# Replacements in an antibody Fv against a Paracoccus MmcQ/YjbR protein

The target was an MmcQ/YjbR family DNA-binding protein from Paracoccus. The site combined a short helix and its flanking loops near the C-terminus with a lysine-bearing hairpin from earlier in the chain.

Target sequence: MTPPLKQDLVSAKRDWHFHSMSRELVNDLCARQPGAAWSDPWGEGHDCWKVGGKIFALIGAASETVSVKTASPEMAELLIQTGVAERAKYLHRSWVAVPLDSAPDELLHRIRASYKLIRDKLPKRLRDGLELS

Starting Fv: VH: DVQLQESGPSLVKPSQTLSLTCSVTGDSITRDYWSWIRKFPGNRLEYMGYVSYSGSAEYNPSLKSRISITRDTSKNQYYLDLNSVTTEDTATYYCANDLKGYWGQGTLVTVSA VL: DIVLTQSPATLSVTPGNSVSLSCRASQSVDQYLHWYQQKSHESPRLLIKYATTLNSGIPSRFRGRGRGTRFRLSINSVETEDFGMYFCQQLAEDPDTFGGGTKLEIK

Predicted structure:
């Protein structure tokens, strides 16, 4: 498994462009979800987080957002209208793109919500072991 | 490098309990799903059940009155007990983490008087 | 229980040719279908996960396609080591079930 921390970020001596640090934070939040698996399925520098073979969070190669699932297209629209998130390109209308520089609490909340929505629809065998008690 | 190894008797009499052990090296049985799967003469595969991360077990309903899958985390082993066997239980028994493609070599158990 | 029907039961092929094996489910299994190869006196070898994902270490000549009720395993340019039994497994609904297998044999 390729770790989410990229070595090329270490060479940015005095550069404080938080985009790369925010991406590392989001990848850490995703990695902590039970049974989370990382991949780069297109080989282009994506961070693709799956549980039970289904994506719950996706960061594009040059993206400044993380795409996550919401409960419904109506919830997605509300988050977009209130400025919390943007439209997630090329994904179902229930998905949104949350800026990587959002507050850590908001990022965690959005990631956990997406994770739970995806996990709860997995076949029983794929989700039973994801509860730690 | 994950390895699974079945052990137990190769011959069991009808009405007895078939008991097998799976010894796992290279990974901890407290992670992932650990299964028992059997292959009958004629190449029919049957999923028997698994033990999950939490130590809870789930069984094929066709076997639920006769099967028990348990584990011993201190030995990194998990077990199959199949009660009241008949000749129809003659099969090659595999332990597996089948979601990741790790299988034991299989052990033929013959149920015969 | 979900029934998986594999066809053909036997497929004879000359090495170098390509083949496609079929697995049909009695109800939708979404993407939750795995493909295995099993040679005589060997354990099953996981080829394809979740209908389309090639398992680590499996040659790229193997390809899985499908979703729902209809699935195919393709082998491009069959090699002599590819002969044996092929099984599909669904894991969408308890209990997991397997297909009856396709025997791939040399023509």
């Amino acid at each position: 498994m390729t770790p989410p921390l990229k070595q090329d970020l270490v060479s940015a001596k005095r550069d404080w462009h938080f985009h790369s640090m925010s991406r590392e934070l989001v990848n850490d939040l995703c990695a902590r979800q039970p049974g989370a698996a990382w991949s780069d399925p297109w080989g282009e520098g994506h961070d693709c987080w799956k549980v039970g073979g289904k994506i719950f969070a996706l960061i594009g190669a040059a993206s400044e957002t993380v795409s996550v699932k919401t409960a419904s297209p109506e919830m997605a629209e509300l988050l977009i209208q209130t400025g919390v998130a943007e439209r997630a390109k090329y994904l179902h209308r229930s998905w949104v793109a949350v800026p990587l520089d959002s507050a850590p609490d908001e990022l965690l909340h959005r990631i956990r919500a997406s994770y739970k929505l995806i996990r709860d629809k997995l076949p029983k065998r794929l989700r039973d072991g994801l509860e730690l008690s | 490098d994950v390895q699974l190894q079945e052990s137990g008797p190769s011959l069991v009499k009808p009405s007895q309990t078939l008991s097998l052990t799976c010894s796992v090296t290279g990974d901890s049985i407290t992670r992932d799903y650990w299964s028992w799967i059997r292959k009958f003469p004629g190449n029919r595969l049957e999923y028997m059940g698994y033990v999950s991360y939490s130590g809870s077990a789930e069984y094929n309903p066709s076997l639920k009155s006769r099967i028990s899958i348990t584990r011993d985390t201190s030995k990194n082993q998990y077990y199959l007990d199949l009660n009241s066997v008949t000749t129809e239980d003659t099969a090659t028994y595999y332990c597996a983490n089948d979601l990741k493609g790790y299988w034991g070599q299989g052990t033929l158990v013959t149920v015969s008087a | 229980d979900i029934v998986l029907t594999q066809s053909p039961a036997t497929l004879s092929v000359t090495p170098g040719n390509s083949v496609s094996l079929s697995c049909r489910a009695s109800q939708s299994v979404d993407q939750y279908l795995h493909w295995y190869q099993q040679k005589s006196h060997e354990s099953p070898r996981l080829l394809i996960k979740y209908a389309t994902t090639l398992n680590s270490g499996i040659p790229s000549r193997f390809r899985g396609r499908g979703r729902g009720t209809r699935f195919r395993l393709s082998i491009n340019s069959v090699e002599t080591e590819d002969f044996g039994m092929y099984f599909c497994q669904q894991l969408a609904e308890d209990p997991d079930t397997f297909g009856g297998g396709t025997k791939l044999e040399i023509k």

All structures and binding effects here were computed, and none was tested experimentally. Numbering runs sequentially along each chain; antibody residues are marked heavy or light, and the rest belong to the target.

In the starting model, Arg125 formed salt bridges with heavy Asp98 and light Asp96, surrounded by heavy Tyr33, Tyr47 and Tyr50. Leu126 lay against heavy Leu99 and light Tyr32, Tyr50 and Leu91.

## Step 1: heavy p.Tyr53Thr / light p.Thr52Ser

Checked in silico, heavy p.Tyr53Thr / light p.Thr52Ser looked like a large upgrade. In CDR-H2, heavy Tyr53 had made no stable contact. Threonine formed a backbone-to-backbone hydrogen bond with Asp128, made further bonds to the Asp128 and Leu130 backbones, and rested against Gly129 and Leu130. Heavy Tyr50 and Ser52 also gained contact with Asp128.

A short hydroxyl side chain probably let the loop approach the exposed backbone. Light position 52 had no lasting contact either way, although the replacements were not separated. Both entered the working design.

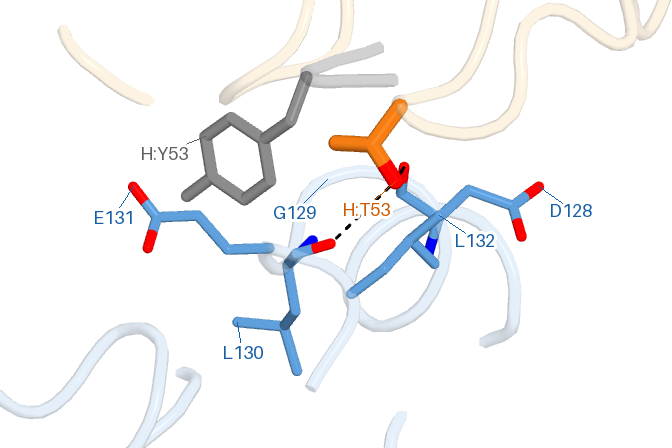
Heavy p.Tyr53Thr beside Asp128, Gly129 and Leu130, with the old side chain gray, the new one orange and target residues blue. These views use one predicted model apiece and draw its polar contacts as dashes; the text counts only contacts that most of the models share.

## Step 2: heavy p.Thr53Phe / light p.Tyr32Phe

The predicted binding call for heavy p.Thr53Phe / light p.Tyr32Phe was much weaker than for the working design. No reliable pose emerged. Both positions lost a hydroxyl: heavy Thr53 had bonded to the target backbone, and light Tyr32 had touched Lys54, Leu122, Pro123 and Leu126. Either change could have mattered.

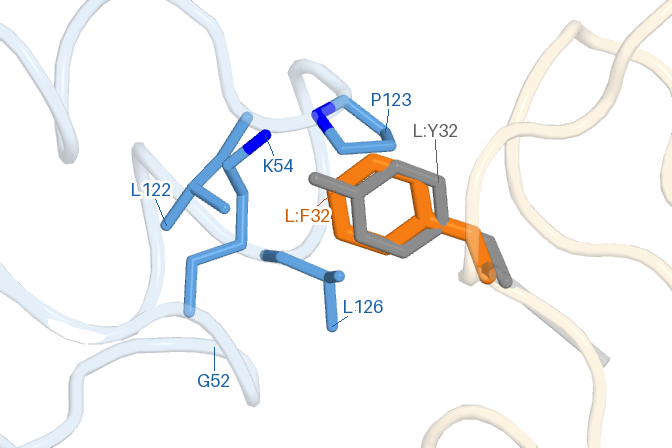
Light p.Tyr32Phe near Lys54, Leu122, Pro123 and Leu126.

## Step 3: light p.Tyr32Ile / light p.Leu91Lys

For light p.Tyr32Ile / light p.Leu91Lys, modelled binding strength shrank sharply. Both original residues had covered Leu126, and the variant could not be placed with confidence. Removing a ring and adding a charge plausibly spoiled that hydrophobic pocket.

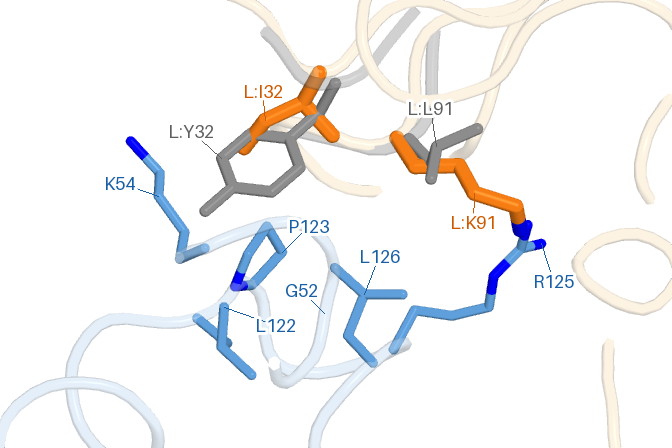
Light p.Tyr32Ile / light p.Leu91Lys, laid onto the earlier design's pose, near Pro123 and Leu126.

## Step 4: light p.Asp30Leu

In silico, light p.Asp30Leu looked like a downgrade. The CDR-L1 aspartate had formed a salt bridge with Lys54. Leucine found no stable partner, and light Gln31 also lost its packing against that lysine, suggesting that the charge pair helped hold this loop in place.

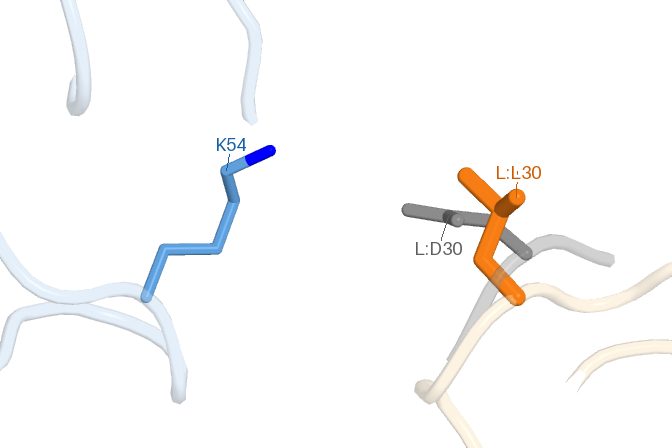
Light p.Asp30Leu beside Lys54.

## Step 5: heavy p.Tyr50Trp / light p.Thr53Asn

The computed call on heavy p.Tyr50Trp / light p.Thr53Asn was weakened binding. Tryptophan still lay against Arg125 and Asp128 and reached Lys124, but lacked the tyrosine's hydrogen bond to Asp128. Heavy Thr53 traded its backbone pairing with Asp128 for other contacts there, so the larger ring may have shifted CDR-H2. Light position 53 lost only a glancing contact with Lys50.

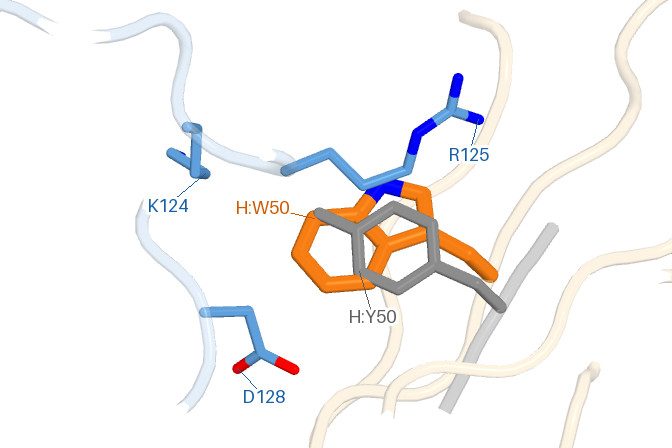
Heavy p.Tyr50Trp with Lys124, Arg125 and Asp128.

## Step 6: heavy p.Tyr50Trp / light p.Asp30Met

With heavy p.Tyr50Trp / light p.Asp30Met, predicted binding fell steeply. There was no trustworthy pose to inspect. The pair removed the groups that had bonded to Asp128 and Lys54, possibly compounding the losses of the previous two steps.

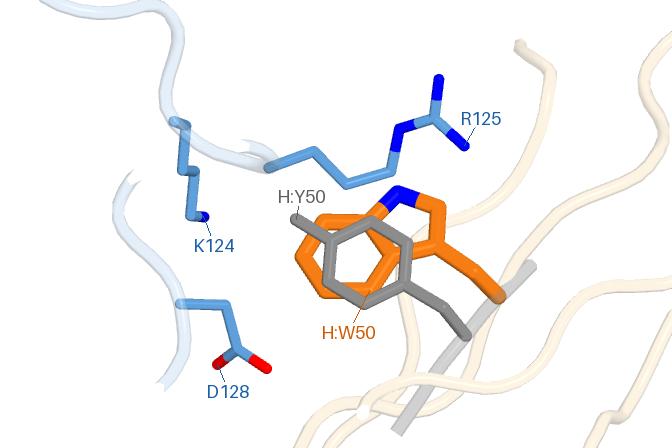
Heavy p.Tyr50Trp near Lys124, Arg125 and Asp128.

## Step 7: heavy p.Asp32Thr / heavy p.Tyr50Thr

When modelled, heavy p.Asp32Thr / heavy p.Tyr50Thr came out as a downgrade. Heavy Thr50 only grazed Arg125 and no longer reached Asp128. The heavy Tyr47 bond to Arg125 and the heavy Thr53 backbone pairing also disappeared. Heavy position 32 stayed peripheral, making the missing tyrosine the likelier cause.

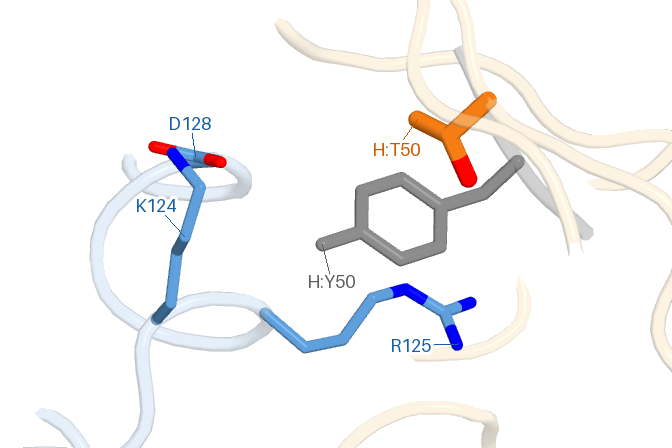
Heavy p.Tyr50Thr with Lys124, Arg125 and Asp128.

## Step 8: heavy p.Asp32Thr / heavy p.Thr53Tyr

The prediction for heavy p.Asp32Thr / heavy p.Thr53Tyr was weaker binding than the working design. The restored tyrosine leaned on Leu132 but gave up the bonds to Asp128 and Leu130. Heavy Thr32 bonded to the Gly129 backbone, heavy Arg31 paired with the Leu132 backbone, and heavy Lys100 bridged to Glu131. These gains apparently could not cover the loss.

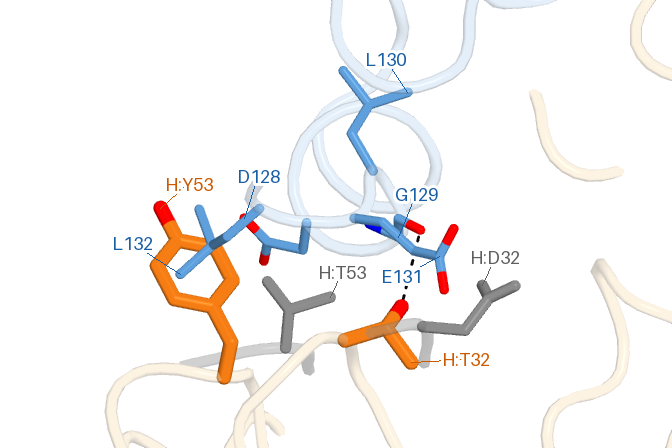
Heavy p.Asp32Thr / heavy p.Thr53Tyr along the stretch from Asp128 to Leu132.

## Step 9: heavy p.Tyr33Ser

For heavy p.Tyr33Ser, expected binding strength grew. This CDR-H1 tyrosine had pressed against Arg125 and Gly129, whereas serine merely brushed Asp128 and Gly129. However, heavy Ser35 now hydrogen-bonded to Arg125, and heavy Leu99 regained the contact with it lost in step 1. Removing the ring probably let the arginine settle better into its pocket. Serine joined the working design.

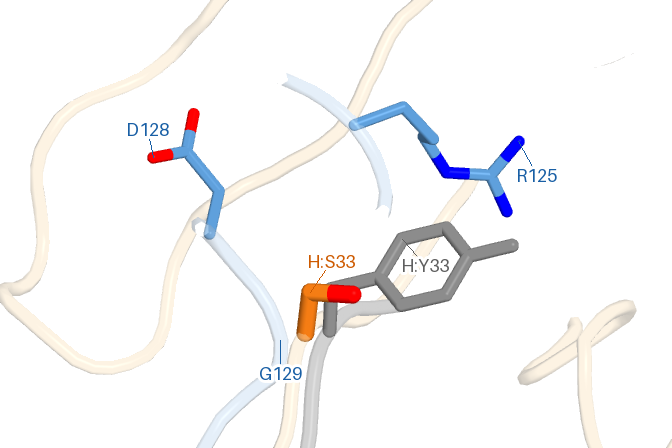
Heavy p.Tyr33Ser near Arg125, Asp128 and Gly129.

## Step 10: light p.Asp94Lys

Checked computationally, light p.Asp94Lys looked like a wash. The CDR-L3 aspartate had only skimmed Lys124 and Arg125, and lysine made no lasting contact, which may explain why charge reversal was tolerated. Light Tyr32 lost contact with Lys54 at no evident cost. The aspartate stayed.

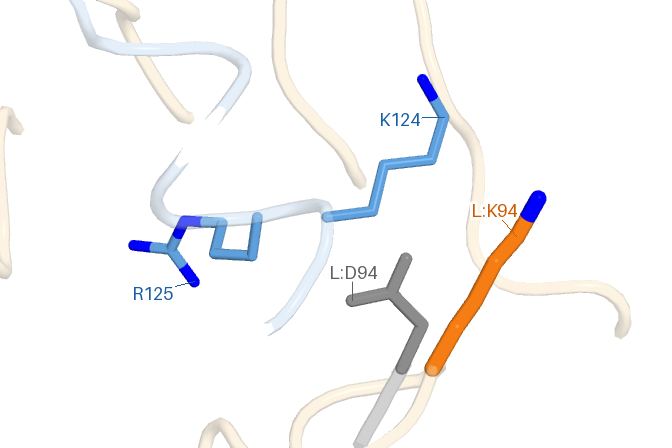
Light p.Asp94Lys near Lys124 and Arg125.

## Step 11: heavy p.Thr53Phe / light p.Thr53Trp

The modelled call on heavy p.Thr53Phe / light p.Thr53Trp was greatly weakened binding. Phenylalanine kept the backbone pairing with Asp128 but, having no hydroxyl, lost threonine's other hydrogen bonds. Light Trp53 gained packing against Ala37 and Lys50. The lost bonds offered an explanation consistent with steps 2 and 8, though the tryptophan could have contributed.

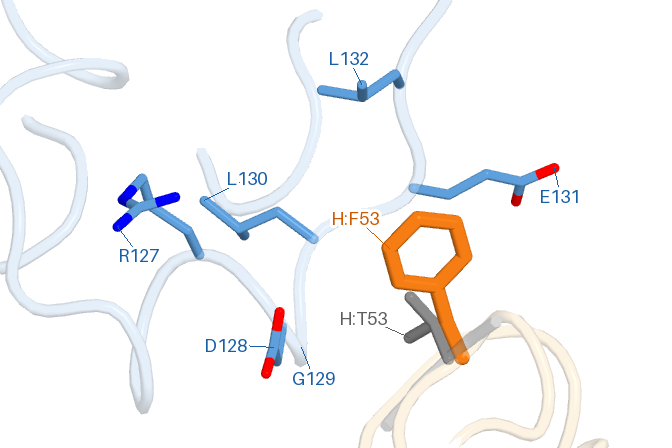
Heavy p.Thr53Phe with Asp128, Leu130 and Glu131.

## Step 12: light p.Asp94Ser

For light p.Asp94Ser, predicted binding strength held about level. As with lysine, the faint contacts with Lys124 and Arg125 vanished, along with light Tyr32's contact with Lys54. Serine was not kept.

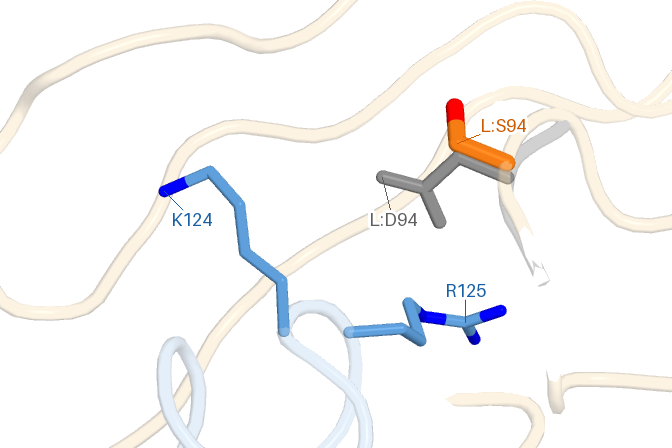
Light p.Asp94Ser near Lys124 and Arg125.

## Step 13: heavy p.Tyr50Arg / light p.Tyr32Gln

In silico, heavy p.Tyr50Arg / light p.Tyr32Gln read as a downgrade. Arginine gained a salt bridge with Asp128 but put positive charge beside Arg125, which lost its bond to heavy Ser35. Glutamine retained only Pro123 among light Tyr32's partners. Repulsion and reduced packing could both have outweighed the new bridge.

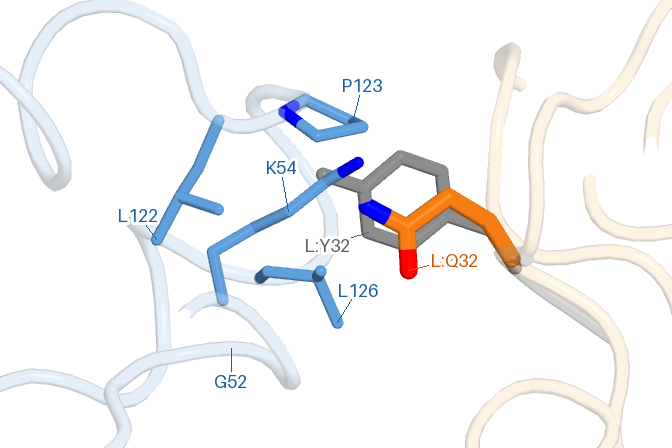
Light p.Tyr32Gln with Lys54, Leu122, Pro123 and Leu126.

## Step 14: light p.Tyr32Lys / light p.Tyr50Trp

The computed verdict on light p.Tyr32Lys / light p.Tyr50Trp was far weaker binding. In CDR-L2, tryptophan preserved the contacts with Gly52, Gly53 and Leu126. The new lysine packed only against Pro123 and sat near the like-charged Lys54, while light Gln31 lost its hold on Gly53 and Lys54. That made light Lys32 the stronger suspect.

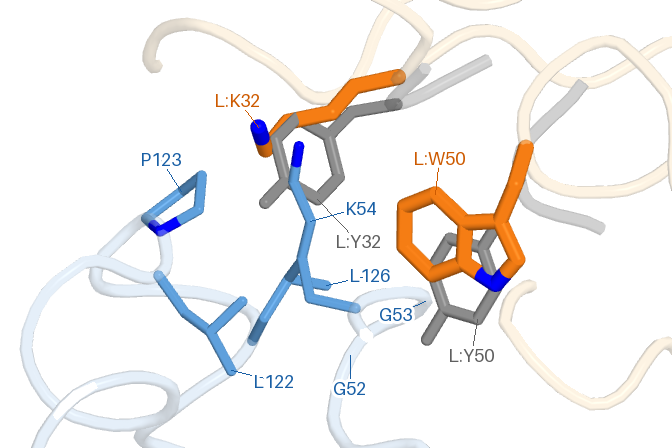
Light p.Tyr32Lys / light p.Tyr50Trp around Gly53, Lys54, Pro123 and Leu126.

## Step 15: light p.Asp94Asn

With light p.Asp94Asn, expected binding strength was essentially unchanged. The neutral amide dropped aspartate's marginal contacts, again suggesting that this position contributed little. The working design stayed as it was.

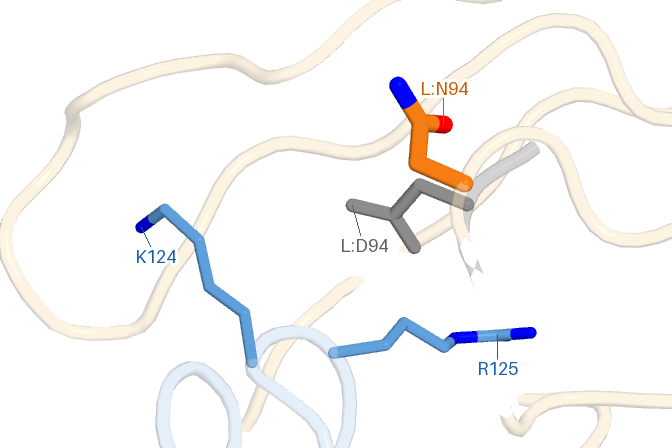
Light p.Asp94Asn near Lys124 and Arg125.

## Step 16: heavy p.Ser33Thr / light p.Leu91Asn

Once modelled, heavy p.Ser33Thr / light p.Leu91Asn looked like a downgrade. Threonine touched Asp128 more firmly than serine had, but heavy Arg31 lost contact with Glu131, and heavy Thr53 with Leu130. Polar asparagine only grazed Pro123 and Leu126, probably covering the latter less well than leucine. Neither effect was isolated.

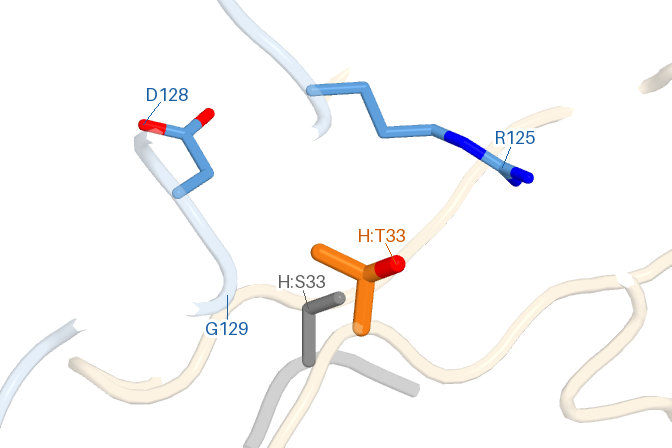
Heavy p.Ser33Thr near Arg125, Asp128 and Gly129.

## The resulting design

The best design carried heavy p.Tyr33Ser / heavy p.Tyr53Thr / light p.Thr52Ser. It was predicted to bind far better than the start, with a confidently modelled interface.

Final Fv: VH: DVQLQESGPSLVKPSQTLSLTCSVTGDSITRDSWSWIRKFPGNRLEYMGYVSTSGSAEYNPSLKSRISITRDTSKNQYYLDLNSVTTEDTATYYCANDLKGYWGQGTLVTVSA VL: DIVLTQSPATLSVTPGNSVSLSCRASQSVDQYLHWYQQKSHESPRLLIKYASTLNSGIPSRFRGRGRGTRFRLSINSVETEDFGMYFCQQLAEDPDTFGGGTKLEIK

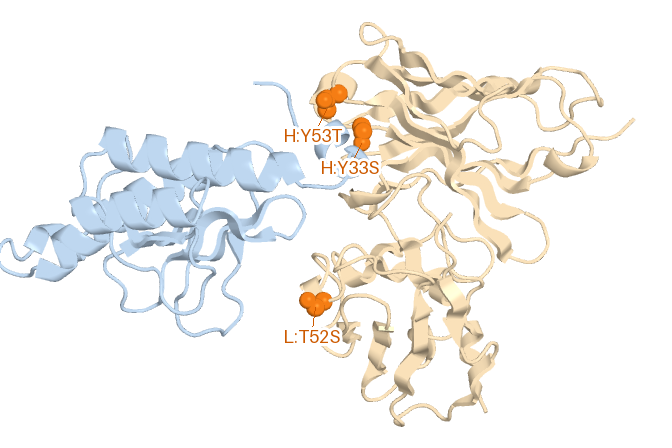
The final complex, with the target pale blue, the binder pale orange and side chains that differ from the start as orange spheres.

## What this target wants

The predictions favored a roomy, acidic pocket for Arg125. Heavy Asp98 and light Asp96 supplied charge, heavy Ser35 and Tyr47 supplied hydrogen bonds, and serine beat tyrosine at heavy 33. Along Asp128 to Leu130, they favored threonine's small hydroxyl side chain at heavy 53 and tyrosine's ring and hydroxyl at heavy 50.

The preferred models covered Leu126 with aromatic or aliphatic groups from light Tyr32, Tyr50 and Leu91 and heavy Leu99. They also paired Lys54 with light Asp30 and Lys124 with heavy Glu58. Light position 94 tolerated every replacement tried.

The predictions argued against losing the acid at light 30. Mostly on the evidence of paired replacements, they also disfavored aromatics at heavy 53, replacing heavy Tyr50 or light Tyr32, and polar or charged side chains at light 91.